# Recognizing a strand and a helix on a DUF1795 protein

A surface that mixes exposed backbone, hydrocarbon and charge asks a binder to satisfy all three in one geometry. The target, a DUF1795 domain-containing protein from Frischella perrara, poses this problem with a strand available for pairing, a leucine-bearing helix and scattered lysines.

Target sequence: MNQQAQLYTYQFNEGQLILPEAYQDDSVQILKLPHKQANLIITRTILKAQQTEDSYFKQQIALLKKEMRHLIVGDRVMTTLGGEKAIEAKQVQIQFENKGVVLYQFLLTTVRPDSSHLLVLTYSQPRPLTEADNQCWQAIKDSFIPA

Starting binder, an 82-residue miniprotein: QSDDYEPYNLTMDLPESDEDGAKTEKNLHVSNGDEYRLSVTKDGDKAKITLEKIDGDKAEVLSEKTVDADDQPFPIDFELPV

Computed backbone of the complex, before any changes:
């Protein structure tokens, strides 16, 4: 009988580790883009049994309306994350004012088939989104390679 | 002076436990190497939101606020140093 120990690679900014068991990454990554003066935020959540991606999004928007001023929510559209092996995603442009600062965001959500793990990518800046920002956002989305 | 702090928003779950002091945490890893911890601590019908800067084994509270705890997901706005 042959048993093969399964090892799990975890990569992060400083390098990689090999772990003896599967892990959950519950952290948030904030990637500053200093030349763009923008941030890319990566968040992860697990949908509850009674939640879908759409219901989660609607609840998040409803709560933002309660807490933030001047919320504007654009059309939520189908999009893709990645190139030829892209996965389906939904995105929306939103903007809102918090404490005198208006944030302008591309917000993308995706959940793989048969999974409850929601991935959220937020491109955020304190200035209106321009065509150049849209092109940057498209390049980021196109670069995705699934694990 | 206008850009010493950057605003952010994200959503966190309230703690599943109803006990006072129950906590949900998220570790925030910034690409410049800075690390923060954002936590929601339940206290009755309120929630305390705490933002900490992490420096090795030390944590410095940068901000705290208390809000009504109603539903999940729970939206949080905060600011980080530039």
């Amino acid at each position: 009988m042959n048993q093969q120990a399964q090892l799990y690679t975890y990569q992060f900014n400083e390098g990689q580790l090999i772990l003896p068991e599967a892990y959950q990454d519950d952290s948030v990554q904030i990637l500053k883009l200093p030349h763009k003066q923008a941030n890319l935020i990566i968040t992860r959540t697990i949908l509850k049994a009674q939640q879908t991606e759409d219901s989660y999004f609607k609840q998040q928007i409803a709560l933002l309306k309660k807490e933030m001023r001047h919320l504007i929510v654009g059309d939520r559209v189908m999009t893709t994350l990645g190139g030829e092996k892209a996965i389906e995603a939904k995105q929306v442009q939103i903007q809102f004012e918090n404490k005198g600062v208006v944030l302008y965001q591309f917000l993308l959500t995706t959940v793989r088939p048969d999974s409850s793990h929601l991935l959220v990518l937020t491109y955020s800046q304190p200035r209106p989104l321009t065509e150049a920002d849209n092109q940057c956002w498209q390049a980021i989305k196109d670069s995705f390679i699934p694990a | 002076q206008s850009d010493d702090y950057e605003p952010y928003n994200l959503t966190m779950d309230l703690p599943e436990s109803d006990e006072d002091g129950a906590k949900t945490e998220k570790n925030l890893h910034v690409s410049n190497g800075d690390e923060y911890r954002l936590s929601v601590t339940k206290d009755g019908d309120k929630a305390k939101i705490t933002l900490e800067k992490i420096d090795g084994d030390k944590a410095e509270v940068l901000s705290e606020k208390t809000v009504d705890a109603d539903d999940q997901p729970f939206p949080i706005d905060f600011e980080l140093p530039v």

The binder pairs its second strand with target V28 and I30, lays its first across the neighboring sheet, and reaches the helix around target L63 with its sixth. All structures and changes in binding described here are predictions, and none is measured. Each step mutates the binder's baseline, the best design so far.

## The sheet and its rim

Step 1 combines N9S and H29S. Binder N9 touches target F96 and hydrogen-bonds to Q105, while binder H29 pairs through its backbone with target V28 and I30. The variant is predicted to bind far more weakly, cannot be placed reliably, and is dropped. Serine may be too short at 9 or support the strand poorly at 29; the effects cannot be separated.

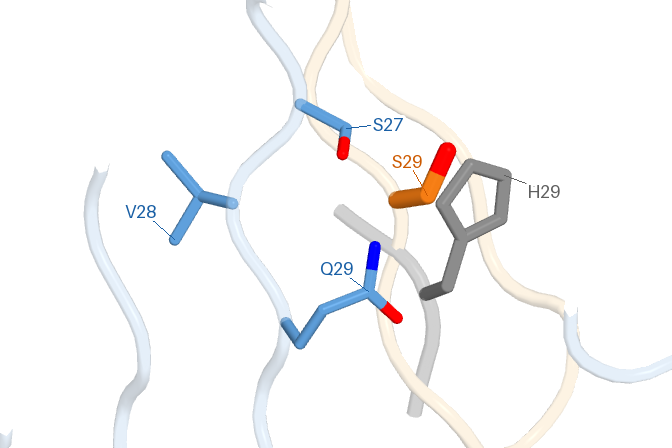
H29S beside target S27, V28 and Q29, with the old side chain gray, the new one orange and target residues blue. Throughout, dashed lines are the polar contacts of just the one model drawn; the text counts only contacts that most of the models share.

Step 2 makes D77P in the sixth strand, where aspartate contacts target M68, hydrogen-bonds to N98 and forms a salt bridge with K99. This is expected to hurt, leaving no dependable pose, and the baseline stands. Proline can make neither polar bond, which may matter in this sequence context.

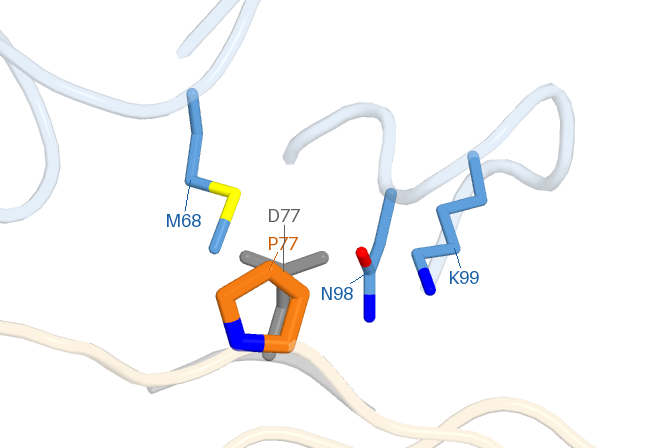
D77P with target M68, N98 and K99.

Step 3 tries K42R, at a third-strand position with no lasting target contact. Predicted binding is essentially unchanged, and lysine stays. Arginine also remains clear of the target, so a neutral exchange is plausible, although binder Q72 and D77 lose hydrogen bonds elsewhere.

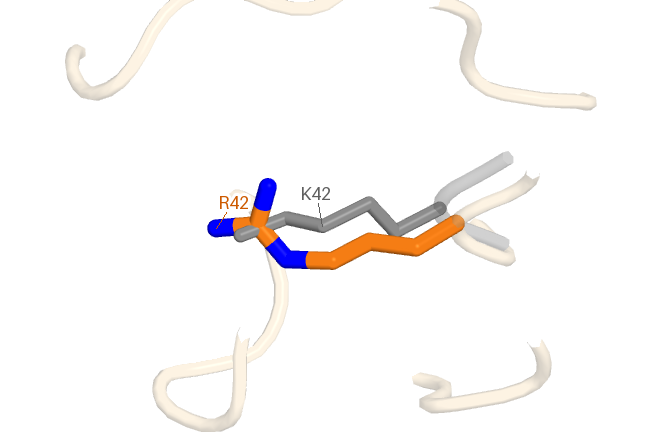
K42R, with no target residue near enough to draw.

## The helical patch

Step 4 joins L10E to P75L. Binder L10 rests against target V28, and binder P75 against target L63. The pair is expected to neither help nor hurt and is set aside. Glutamate only grazes target V28 and T43, while leucine spreads across L63, L64 and E67. A loss at one position may be cancelling a gain at the other.

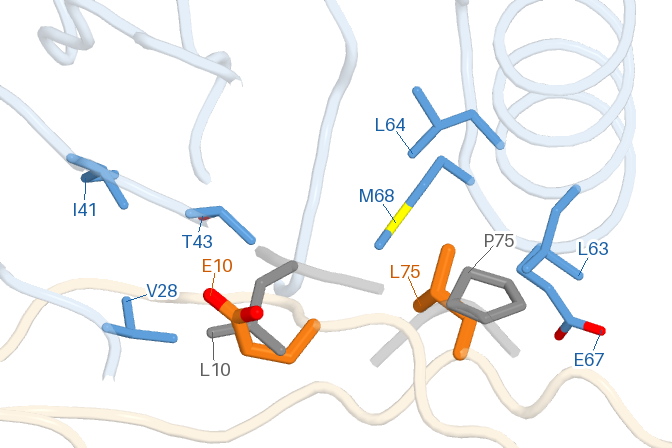
L10E and P75L among target V28, T43, L63, L64 and E67.

Step 5 takes P75L alone, again replacing a proline that reaches only target L63. This design is predicted to bind far more tightly and becomes the baseline. Leucine covers target L63, L64 and E67, probably burying more hydrocarbon, and binder N9 trades target F96 and Q105 for M68. The comparison implies that L10E is costly, presumably because it puts a charge against target V28.

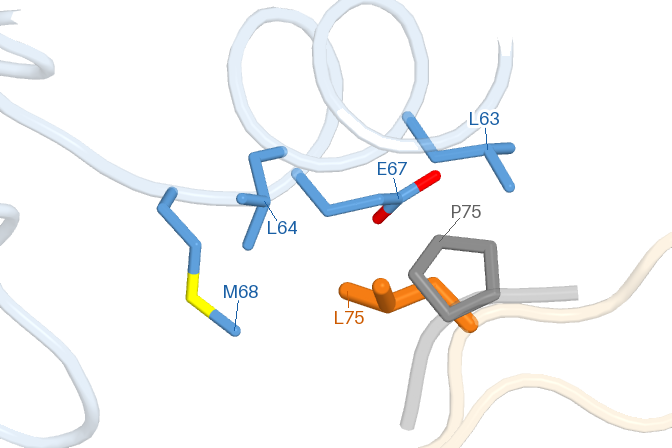
P75L facing target L63, L64, E67 and M68.

Step 6 introduces L75K and L80K. Binder L75 lies on that helical patch, and binder L80 just brushes target I30. Together they are expected to hurt badly, so both leucines remain. No reliable pose emerges. Burying a charge against the helix's leucines is a likely cost, but L80K may contribute.

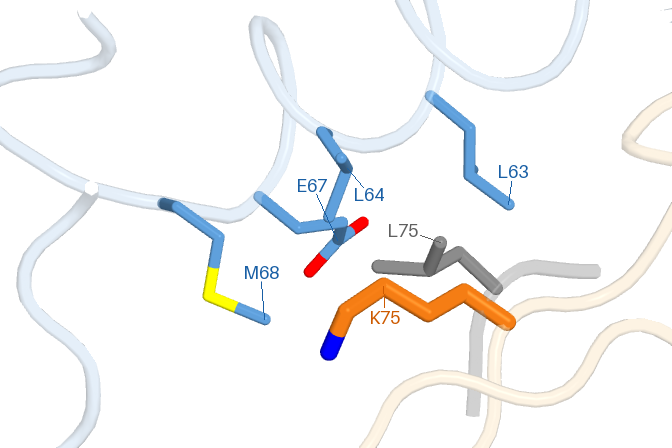
L75K near target L63, L64, E67 and M68.

## Around target K99 and K32

Step 7 pairs I76V with D77P. Binder I76 has no consistent target contact, while D77 lies against target K99 and forms a salt bridge with it. The design is predicted to bind more tightly, and both mutations enter the baseline. Valine stays off the target, and proline only skims target M68, N98 and K99, so contacts do not explain the gain. Since D77P is unfavorable in step 2, its effect may depend on L75 or V76, or valine may supply the benefit.

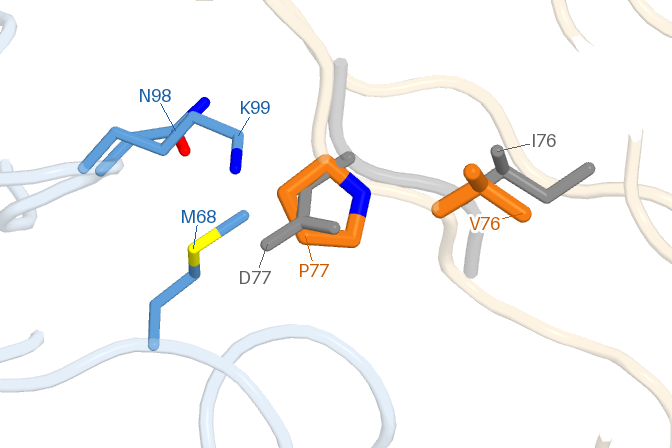
I76V and D77P near target M68, N98 and K99.

Step 8 makes E6L and E79R. Binder E6 forms a salt bridge with target K32 and a hydrogen bond with N39; binder E79 touches target K99. Much weaker binding is predicted, and both glutamates stay. The pose shifts: leucine scarcely reaches target I30, arginine bonds to the target K99 backbone, and binder P7 leaves target N98, V101 and L103. Losing negative charge beside two target lysines may be responsible, though neither mutation is isolated.

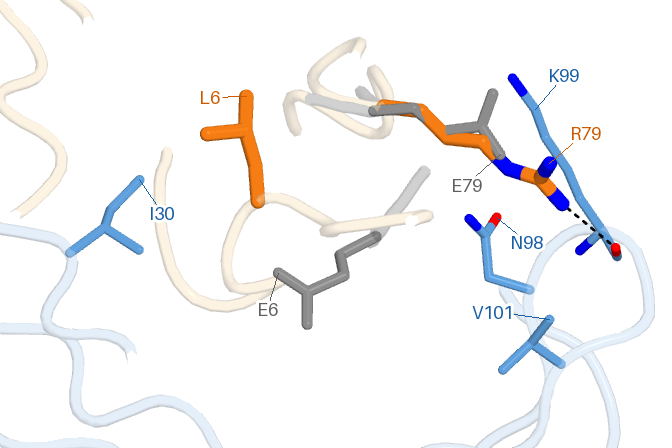
E6L and E79R with target I30, N98, K99 and V101, the old binder overlaid on the new pose.

## The paired strand and the helix

Step 9 combines H29R, at the backbone pairing with target V28 and I30, and L75F, where leucine covers target L63, L64 and E67. The variant is expected to hurt considerably and is discarded. Arginine keeps the pairing and touches target S27, while phenylalanine adds target M68. Binder E6 and N9, however, lose target N39 and M68, respectively, suggesting that the ring disturbs the fit.

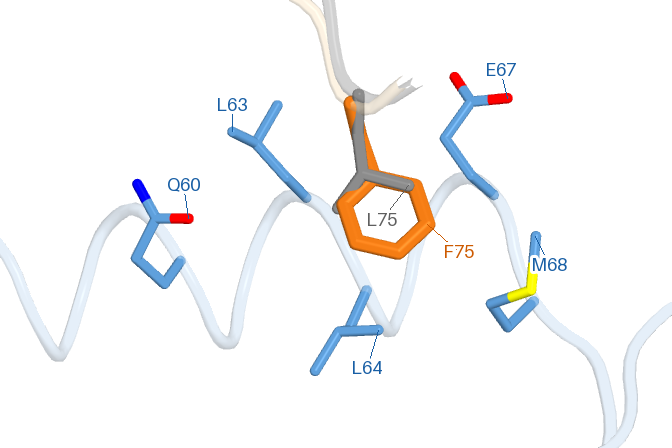
L75F against target Q60, L63, L64, E67 and M68.

Step 10 tests H29R alone, at the same backbone link to target V28 and I30. Binding is predicted to stay about level, and histidine is retained. The pairing survives, as it can when the bonds belong to the main chain. This points to L75F as the likely liability in step 9.

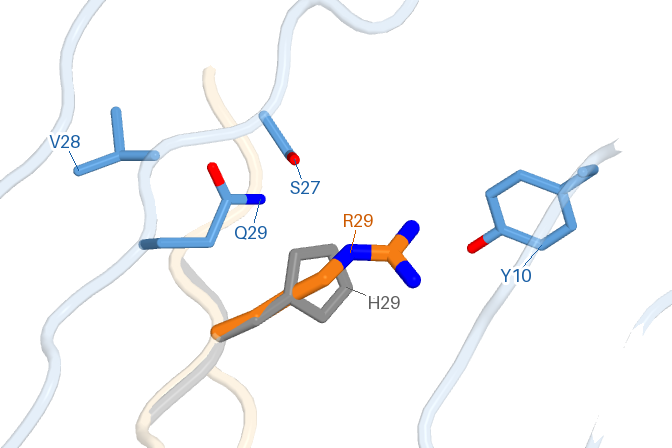
H29R beside target S27, V28 and Q29.

In step 11, L75W replaces the leucine spanning target L63, L64 and E67. The binder is predicted to bind much more weakly, so leucine stays. Tryptophan keeps only target L64, and binder E6, P7 and N9 each lose a contact. As with phenylalanine, a broad, rigid ring seems to fit this patch less well than a branched aliphatic chain.

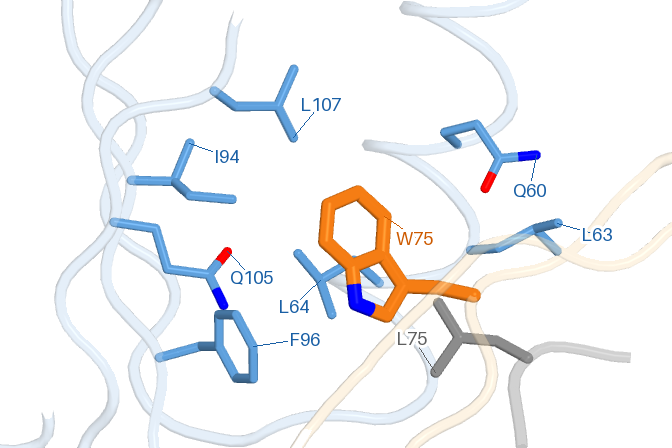
L75W among target Q60, L63, L64, I94 and F96.

## Aromatic positions on the binder

Step 12 makes F78W, where phenylalanine has only glancing contact with target K99. The mutation is expected to hurt severely and is not kept. The complex has no trustworthy pose. So slight a contact cannot explain this; the larger ring may disrupt the binder's own packing.

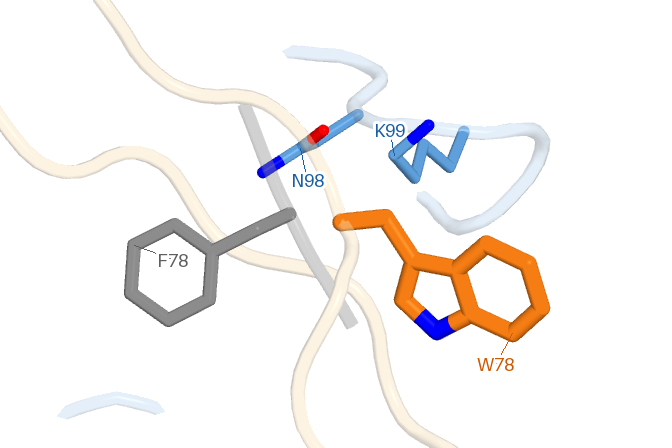
F78W near target N98 and K99, with the variant overlaid on the earlier pose.

Step 13 tries F78Y, adding a hydroxyl to the same ring at the fringe of target K99. Again the prediction is much weaker binding with an uncertain pose, and phenylalanine remains. Both replacements add bulk and a polar group, which a snug, nonpolar position might not accommodate.

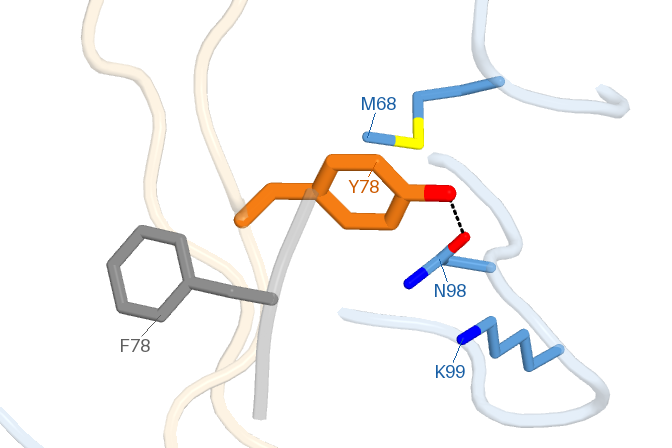
F78Y near target M68, N98 and K99.

Step 14 combines Y8F and L28F. Binder Y8 lies on target I30 and I41, hydrogen-bonds to N39, and reaches N98 through its backbone; binder L28 lightly touches target V28 and I30. The pair is predicted to bind far more weakly, yields no credible pose, and is dropped. Removing the tyrosine hydroxyl, crowding position 28, or both could be responsible.

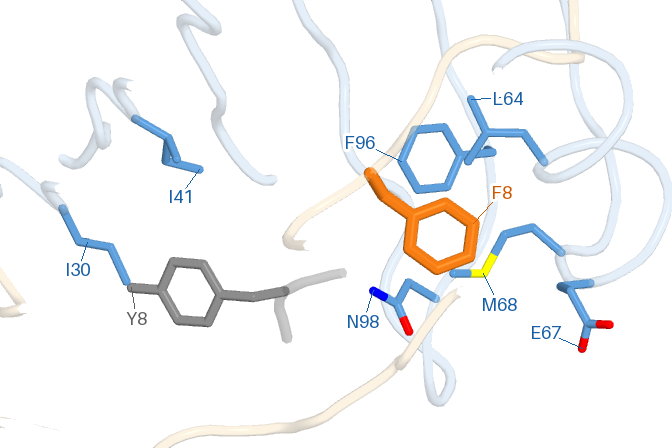
Y8F with target I30, I41, F96 and N98, the variant overlaid on the earlier pose.

## The edges of the interface

Step 15 makes H29F and P77D. Binder H29 pairs with target V28 and I30, and binder P77 skims target M68, N98 and K99. The combination is expected to hurt, and the baseline holds. Phenylalanine preserves the pairing and touches target S27, while aspartate restores the salt bridge to target K99. That exposed bridge may be worth little, but the contacts reveal no clear cause for the loss.

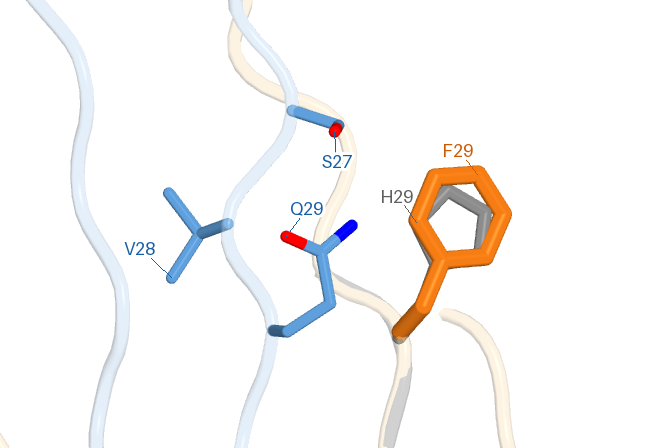
H29F beside target S27, V28 and Q29.

Step 16 tries P77I, replacing proline's light contact with target M68, N98 and K99. A large drop in binding is predicted, so proline stays. Isoleucine settles against target M68 and N98, while binder P7 and Y8 lose target N98 and binder N9 loses target M68. The added bulk appears to compete with the first strand for the same surface.

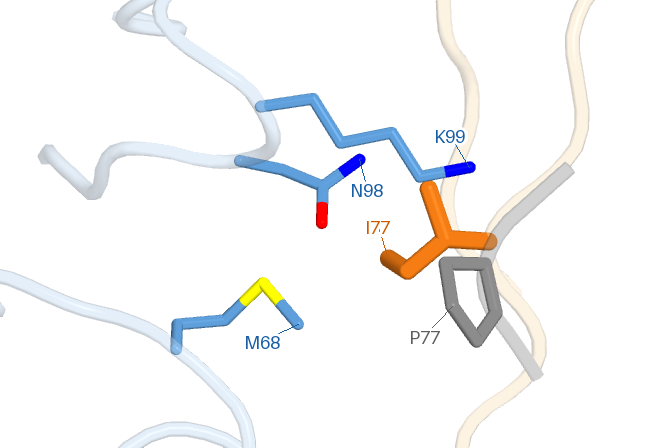
P77I with target M68, N98 and K99.

Step 17 joins S31A and D71S, both in loops. Binder S31 pairs with target I30, touches L31 and hydrogen-bonds to the K32 backbone; binder D71 has no persistent target contact. These mutations are expected to hurt greatly, and neither is adopted. Alanine keeps target I30 and L31 but loses the K32 bond, the new serine grazes target K66, and binder E6 loses target N39. The missing hydroxyl is a plausible cause, though D71S may share responsibility.

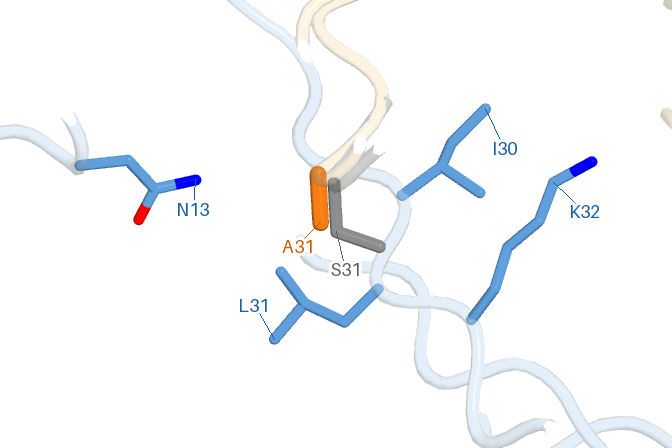
S31A beside target I30, L31 and K32.

## The assembled interface

The best design comes from step 7 and carries P75L, I76V and D77P. It has a confidently modelled interface and is predicted to bind far more tightly than the starting design.

Final sequence: QSDDYEPYNLTMDLPESDEDGAKTEKNLHVSNGDEYRLSVTKDGDKAKITLEKIDGDKAEVLSEKTVDADDQPFLVPFELPV

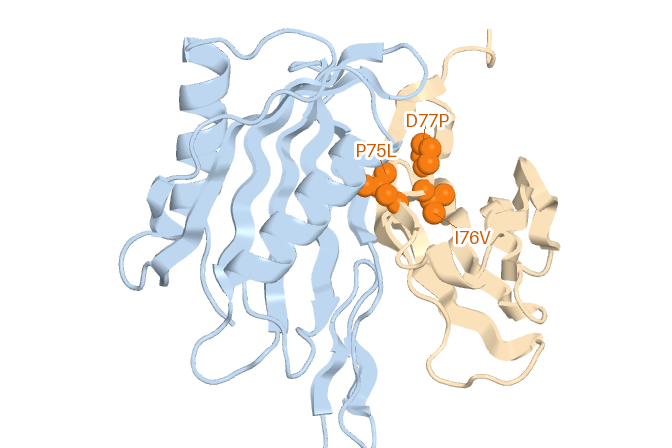
The final complex, with the target pale blue, the binder pale orange and the mutated side chains as orange spheres.

The predictions favor a binder whose N27, H29 and S31 pair backbones with target V28 and I30, and whose leucine at 75 covers target L63, L64 and E67. They favor a nonpolar residue at 10 against target V28, with P7 resting on target V101 and L103. Evidence from paired mutations tentatively supports glutamate at 6 for target K32, tyrosine at 8 for target I30, I41 and N39, and serine at 31 for the target K32 backbone. Alongside L75 and V76, they favor a compact proline at 77, with phenylalanine kept at 78. Arginine is tolerated at 29 and 42. The changes to avoid are aromatic rings and probably charge at 75, glutamate at 10, isoleucine at 77, and larger, more polar rings at 78.